Engineer: What is the starting design, and how does it sit?

The target is a Streptomyces tetratricopeptide repeat protein: MSRAAIFLPVPAAVPEFLGHRIEDLRHTLRAGRREEALAAARTISDELAESHGPLHNYTLHALELVAFCAQIAGYPAMATDVSVYTAAAWQRLLAATHHQIRRQARNGAASWLTVTDAHDAVRTETALLTLLQSVYGKNHPSTPFVERRLNAITGGDQEAARNALRATGPALLIKP

The binder is a 64-residue minibinder: MTPEKRKEEAKELREDPPPKRELMVFYSVFNPDIDDDEWYKTMEKYNEMVENGATHDELIDFLF

Predicted starting complex, target first:
């Protein structure tokens, strides 16, 4: 969708040195060049991780852009992975109830809901549930919410899908 | 987001609708300060509406 540029999750205070890159990213999205936008967001995040550190405020906001661009480019499993990683990273920097953690946890859940491939849904669900339970607790509605969606995607055969994932190996969980 | 901005965005979404489930991502971006429990209730109702064949217009009306 060409209007994705107006939804880009840019924080209220963007450092001046990034302003033109954010606007270039918005223009790329407006042009419908979604793969290029994703590559640009990833480049921004990589450069910030190198210059400011992987857990720096600027780096984490750039990863939020990566997650959004991945979603728009049609990679909802990647968007979920990045969102979950980013929320967990915010948890290391911020008070447990901080809105950045909750916002990014919701964004990860939203992206995960758009996953239609059963293998991808099962692969990403474990880290998502772990995050949601760390943010909200095990008795929060977010847990059955995710479980009901997974059941719908897998046709009620969640255990078979999980067994298929175990057969492919655990290395997929360490490649952010 | 102001009510005027929300109405403008809803009009644009009707004219060029994204996939039904992608609207959930846009809704979250539009409402960064939404209460978490309200968000999960809204998304659960939204999923129910999608599963029951709700149109894009009905989904946009529900969210925006």

Analyst: Binder helix 1 touches target R3 and F7, and helix 2 lies across target F68, I72 and A110. In helix 3, D36 pairs with target R102 and R106, while Y40 rests among target Y136, H140 and F145. All structures and shifts in binding here are computed, not measured.

Engineer: Which way, if any, does Y to L at position 40 move binding?

Analyst: Downward, by prediction, so the start remains the current lead. Leucine keeps target S142 and F145 and adds P141, but loses Y136 and H140, probably for lack of reach.

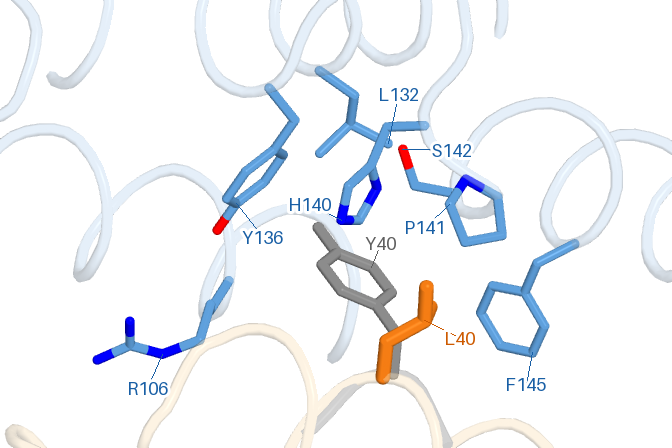
Y to L at position 40, old side chain gray and new orange, with target residues including Y136, P141 and F145 in blue. In every panel, a dashed line is a polar contact in that particular model; the text counts only contacts that most of the models share.

Engineer: Does Y to W at position 40 disrupt association?

Analyst: No, predicted association improves greatly, and this becomes the current lead. Tryptophan keeps all of tyrosine's partners, adds target A109 and L132, and hydrogen-bonds to target Y136. The larger ring appears to fill this pocket more completely.

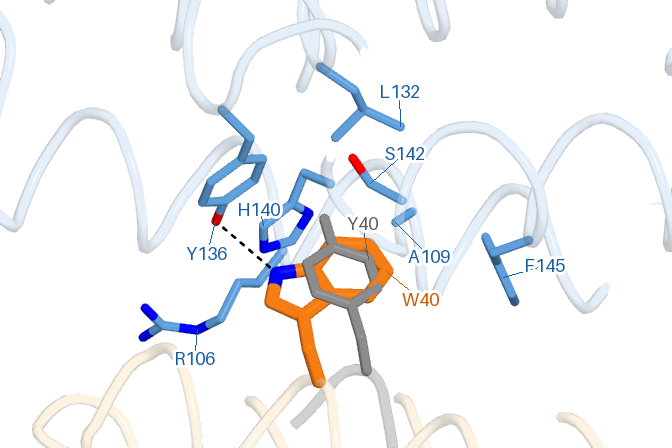
Y to W at position 40, with target A109, L132 and Y136.

Engineer: How does M to L at position 24, with W to L at position 40, rank?

Analyst: Far below the current lead in predicted binding. L24 rests on target A110, but L40 gives up target A109, L132, Y136 and F145. The emptier pocket is the likely cause, though this step doesn't separate the changes.

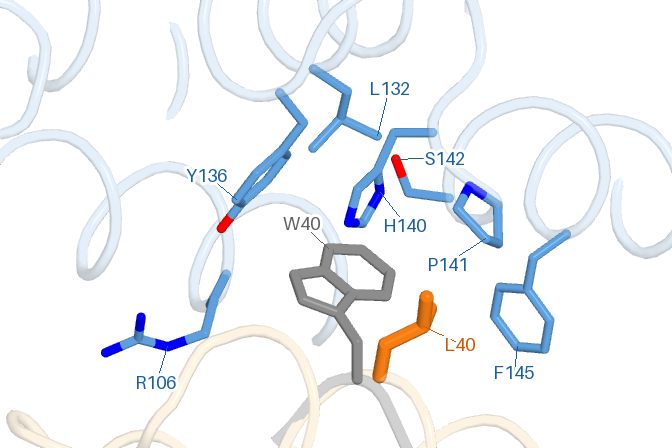
W to L at position 40, with target L132, Y136 and H140.

Engineer: Is F to Y at position 26 a downgrade?

Analyst: No, a lateral move is predicted, and F26 stays. In helix 2, phenylalanine contacts target A4 and I72, whereas tyrosine only grazes I72. A new hydrogen bond from binder S28 to target N107 may compensate.

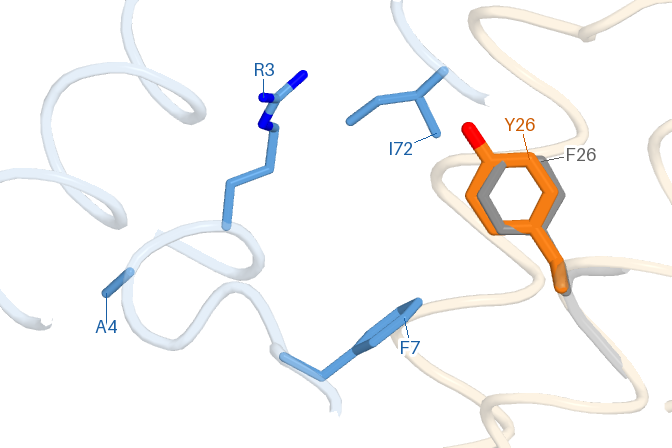
F to Y at position 26, with target A4 and I72.

Engineer: Does N to F at position 47 tighten binding?

Analyst: No, predicted binding is much weaker, so N47 stays. The ring, in helix 3, keeps target F145 and adds L113, but binder R21, E22 and V29 lose contacts. Its bulk may shift how the binder sits.

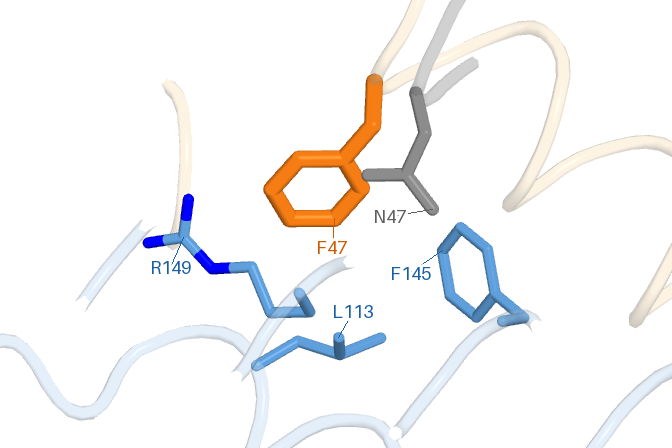
N to F at position 47, with target L113 and F145.

Engineer: Where does binding go with E to R at position 22 and P to E at position 32?

Analyst: It is predicted to stay put, and neither is kept. R22 hydrogen-bonds to the backbone of target Q71, a residue E22 already engages, and touches target I72. In the loop, E32 adds a salt bridge to target R103. Exposed charge pairs often gain little over contact with water, which may apply here.

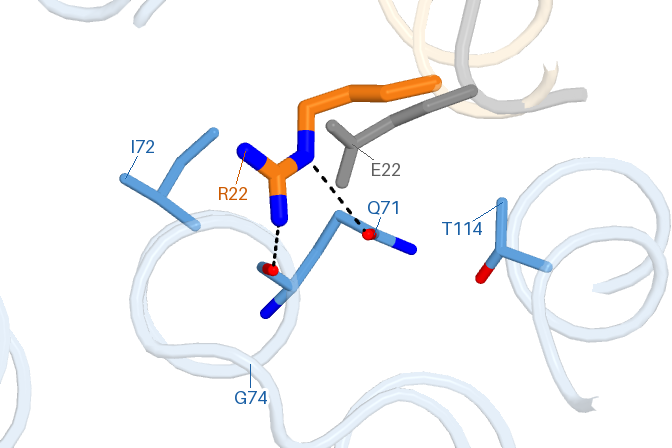
E to R at position 22, with target Q71 and I72.

Engineer: Does M to L at position 43 disturb association?

Analyst: No, computed association is unaffected, and M43 stays. Methionine spans target L113 and F145, while the shorter leucine reaches only F145, suggesting that this contact with L113 is dispensable.

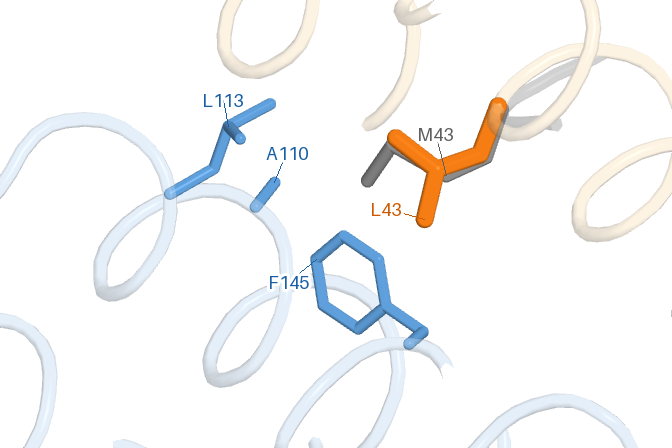
M to L at position 43, with target L113 and F145.

Engineer: Where does W to M at position 40 rank?

Analyst: Far below the current lead, as modelled. Methionine loses target A109, L132 and Y136, hydrogen bond included. As with leucine, hydrophobicity alone seems a poor substitute for a broad aromatic ring.

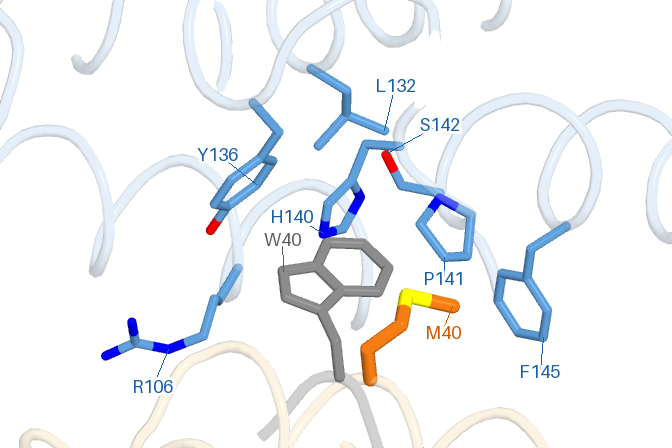
W to M at position 40, with target L132, Y136 and F145.

Engineer: Should D to L at position 33 count as a downgrade?

Analyst: No, the prediction is essentially level, and D33 stays. This loop aspartate has no stable partner in the current lead. Leucine finds target H99, with no evident benefit.

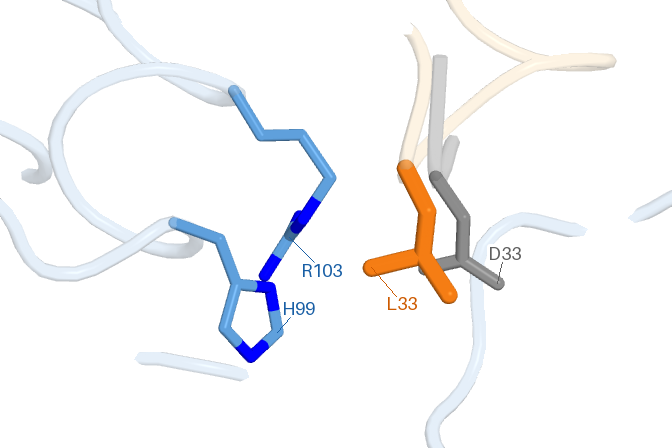
D to L at position 33, with target H99 and R103.

Engineer: Is binding tighter with R to F at position 21?

Analyst: No, it is predicted to weaken, so R21 stays. Both side chains lie against target L113, T114 and R149, and phenylalanine even removes a positive charge beside R149. Binder Y46 loses target L113, but the contacts don't clearly explain the drop.

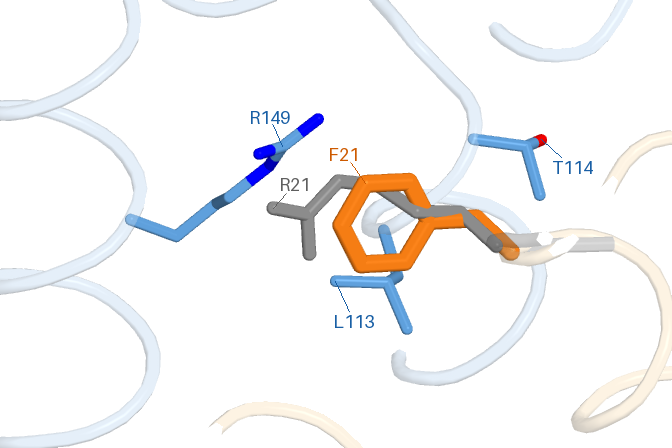
R to F at position 21, with target L113, T114 and R149.

Engineer: In what direction does N to D at position 47 move binding?

Analyst: In neither, by prediction, and N47 stays. Aspartate is about asparagine's size and still touches target F145, which may be why it is tolerated where phenylalanine is not.

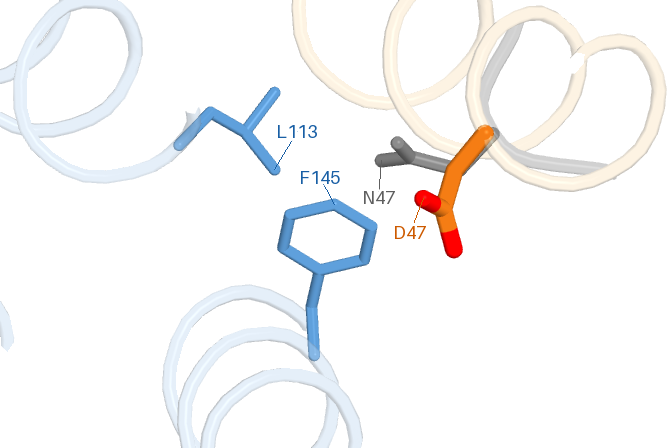
N to D at position 47, with target L113 and F145.

Engineer: Does E to I at position 9 disrupt association?

Analyst: No, predicted association improves, and I9 joins W40 in the current lead. Glutamate only brushes target R3 and I6, whereas isoleucine settles against target F7, as do binder K5 and E8. A hydrophobic side chain plausibly helps seat helix 1 on that ring.

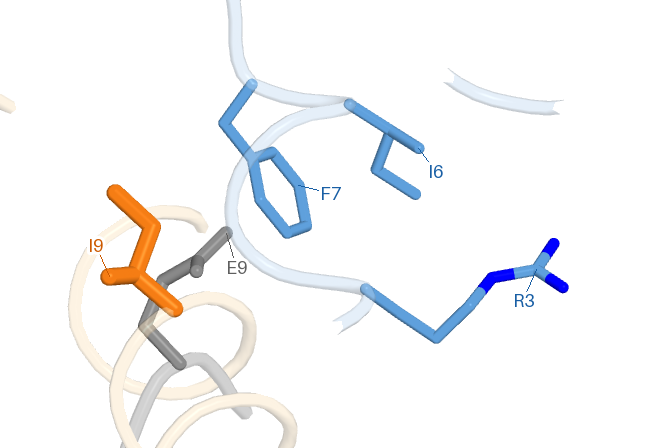
E to I at position 9, with target R3, I6 and F7.

Engineer: How does E to P at position 8, with D to L at position 36, compare?

Analyst: Its predicted binding falls far below the current lead's. P8 loses target F7, and proline can distort a helix. L36 forfeits the salt bridges to target R102 and R106 and the hydrogen bond to Y136. Either change, or both, could be responsible.

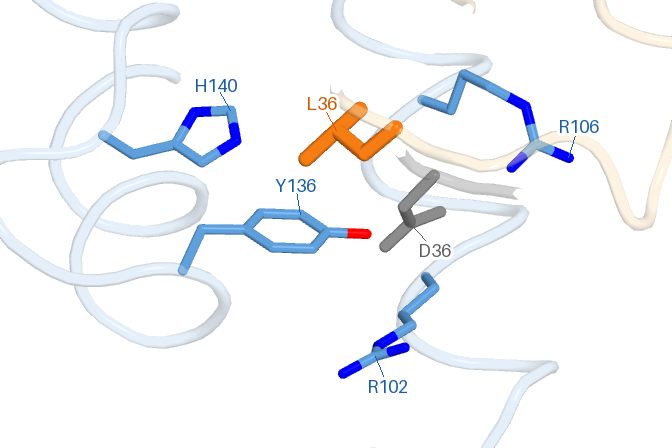
D to L at position 36, with target R102, R106 and Y136.

Engineer: Would D to N at position 16 be a downgrade?

Analyst: No, it is a sideways move in the predictions, and D16 stays. The loop aspartate touches target S2, while asparagine skims S2 and R3. The charge seems to matter little.

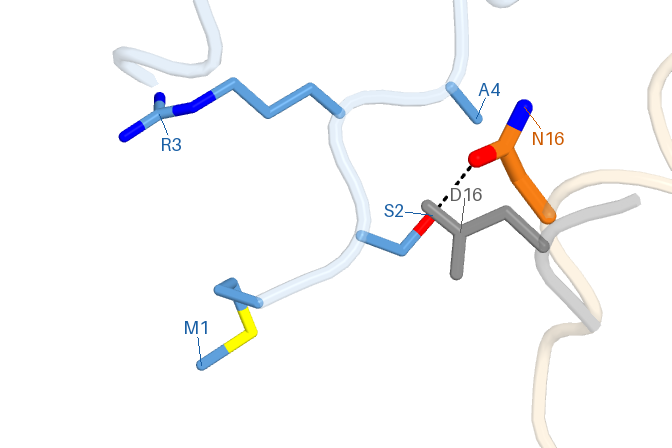
D to N at position 16, with target S2 and R3.

Engineer: Do I to L at position 9 and N to E at position 47 tighten binding?

Analyst: No, expected binding is essentially unchanged, so neither is kept. L9 holds target F7 and adds A4, while E47 holds target F145 and forms a salt bridge with R149. Binder K5 loses target F7, and the added contacts bring no net gain.

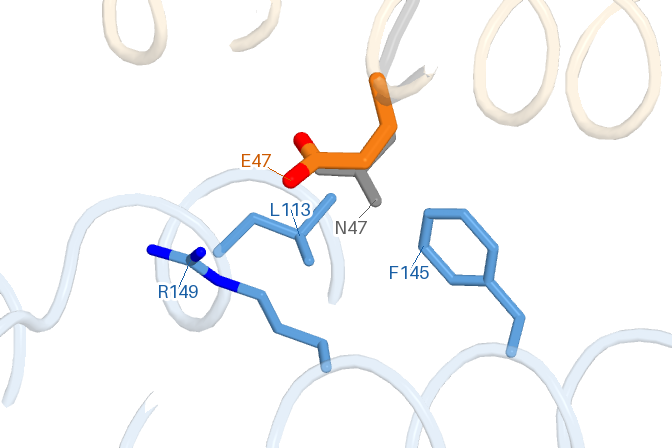
N to E at position 47, with target F145 and R149.

Engineer: Which way do E to F at position 44 and Y to F at position 46 move binding?

Analyst: Upward, by prediction, and both enter the current lead. E44 only grazes target P141, F145 and R148, whereas F44 lies against P141 and F145, although binder W40 loses F145. F46 touches target L113 as tyrosine does, and binder E12 and E15 gain salt bridges to target R3. Covering the nonpolar patch may help, but neither change is tested alone.

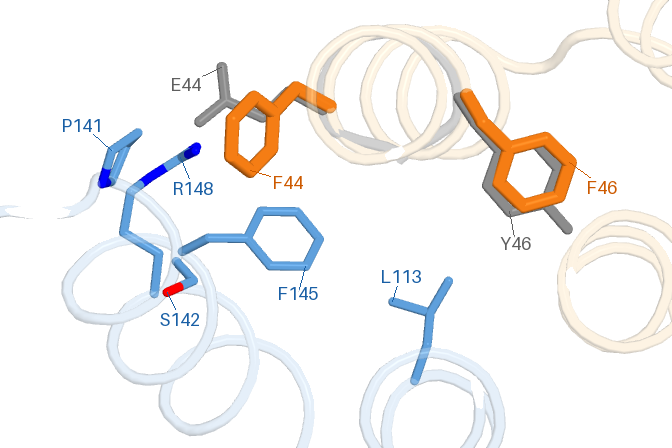
E to F at position 44 and Y to F at position 46, with target L113, P141 and F145.

Engineer: Which design is best overall?

Analyst: The one carrying I9, W40, F44 and F46, with a confidently modelled interface and predicted binding far better than the start's: MTPEKRKEIAKELREDPPPKRELMVFYSVFNPDIDDDEWWKTMFKFNEMVENGATHDELIDFLF

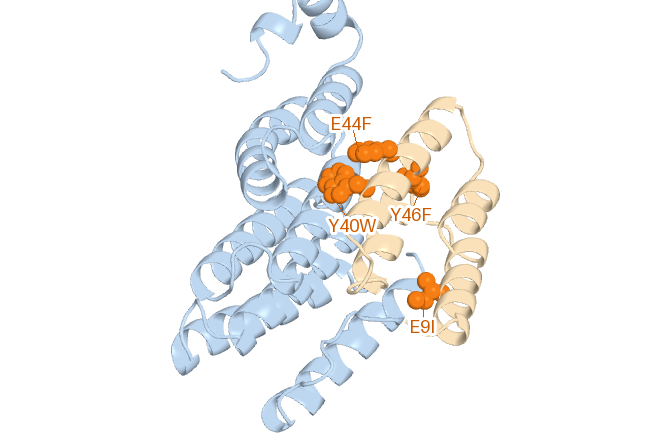
The final complex, target pale blue and binder pale orange, with side chains that differ from the start as orange spheres.

Engineer: What does this target want from a binder?

Analyst: Most clearly, the predictions favor tryptophan at position 40, reaching target A109 and L132 and hydrogen-bonding to Y136. They also favor a branched hydrophobic residue at position 9 against target F7, and phenylalanines at 44 and 46, judged as a pair. D36 supplies an acid between target R102 and R106, though its evidence also comes from a paired change. Binder V25, V29, F30 and W39 provide nonpolar contacts that no step tests.

They argue against leucine or methionine at 40, phenylalanine at 21 or 47, and proline at 8 combined with leucine at 36. The changes tried at loop positions 16, 32 and 33 make little difference, and extra contacts or salt bridges don't reliably improve predicted binding.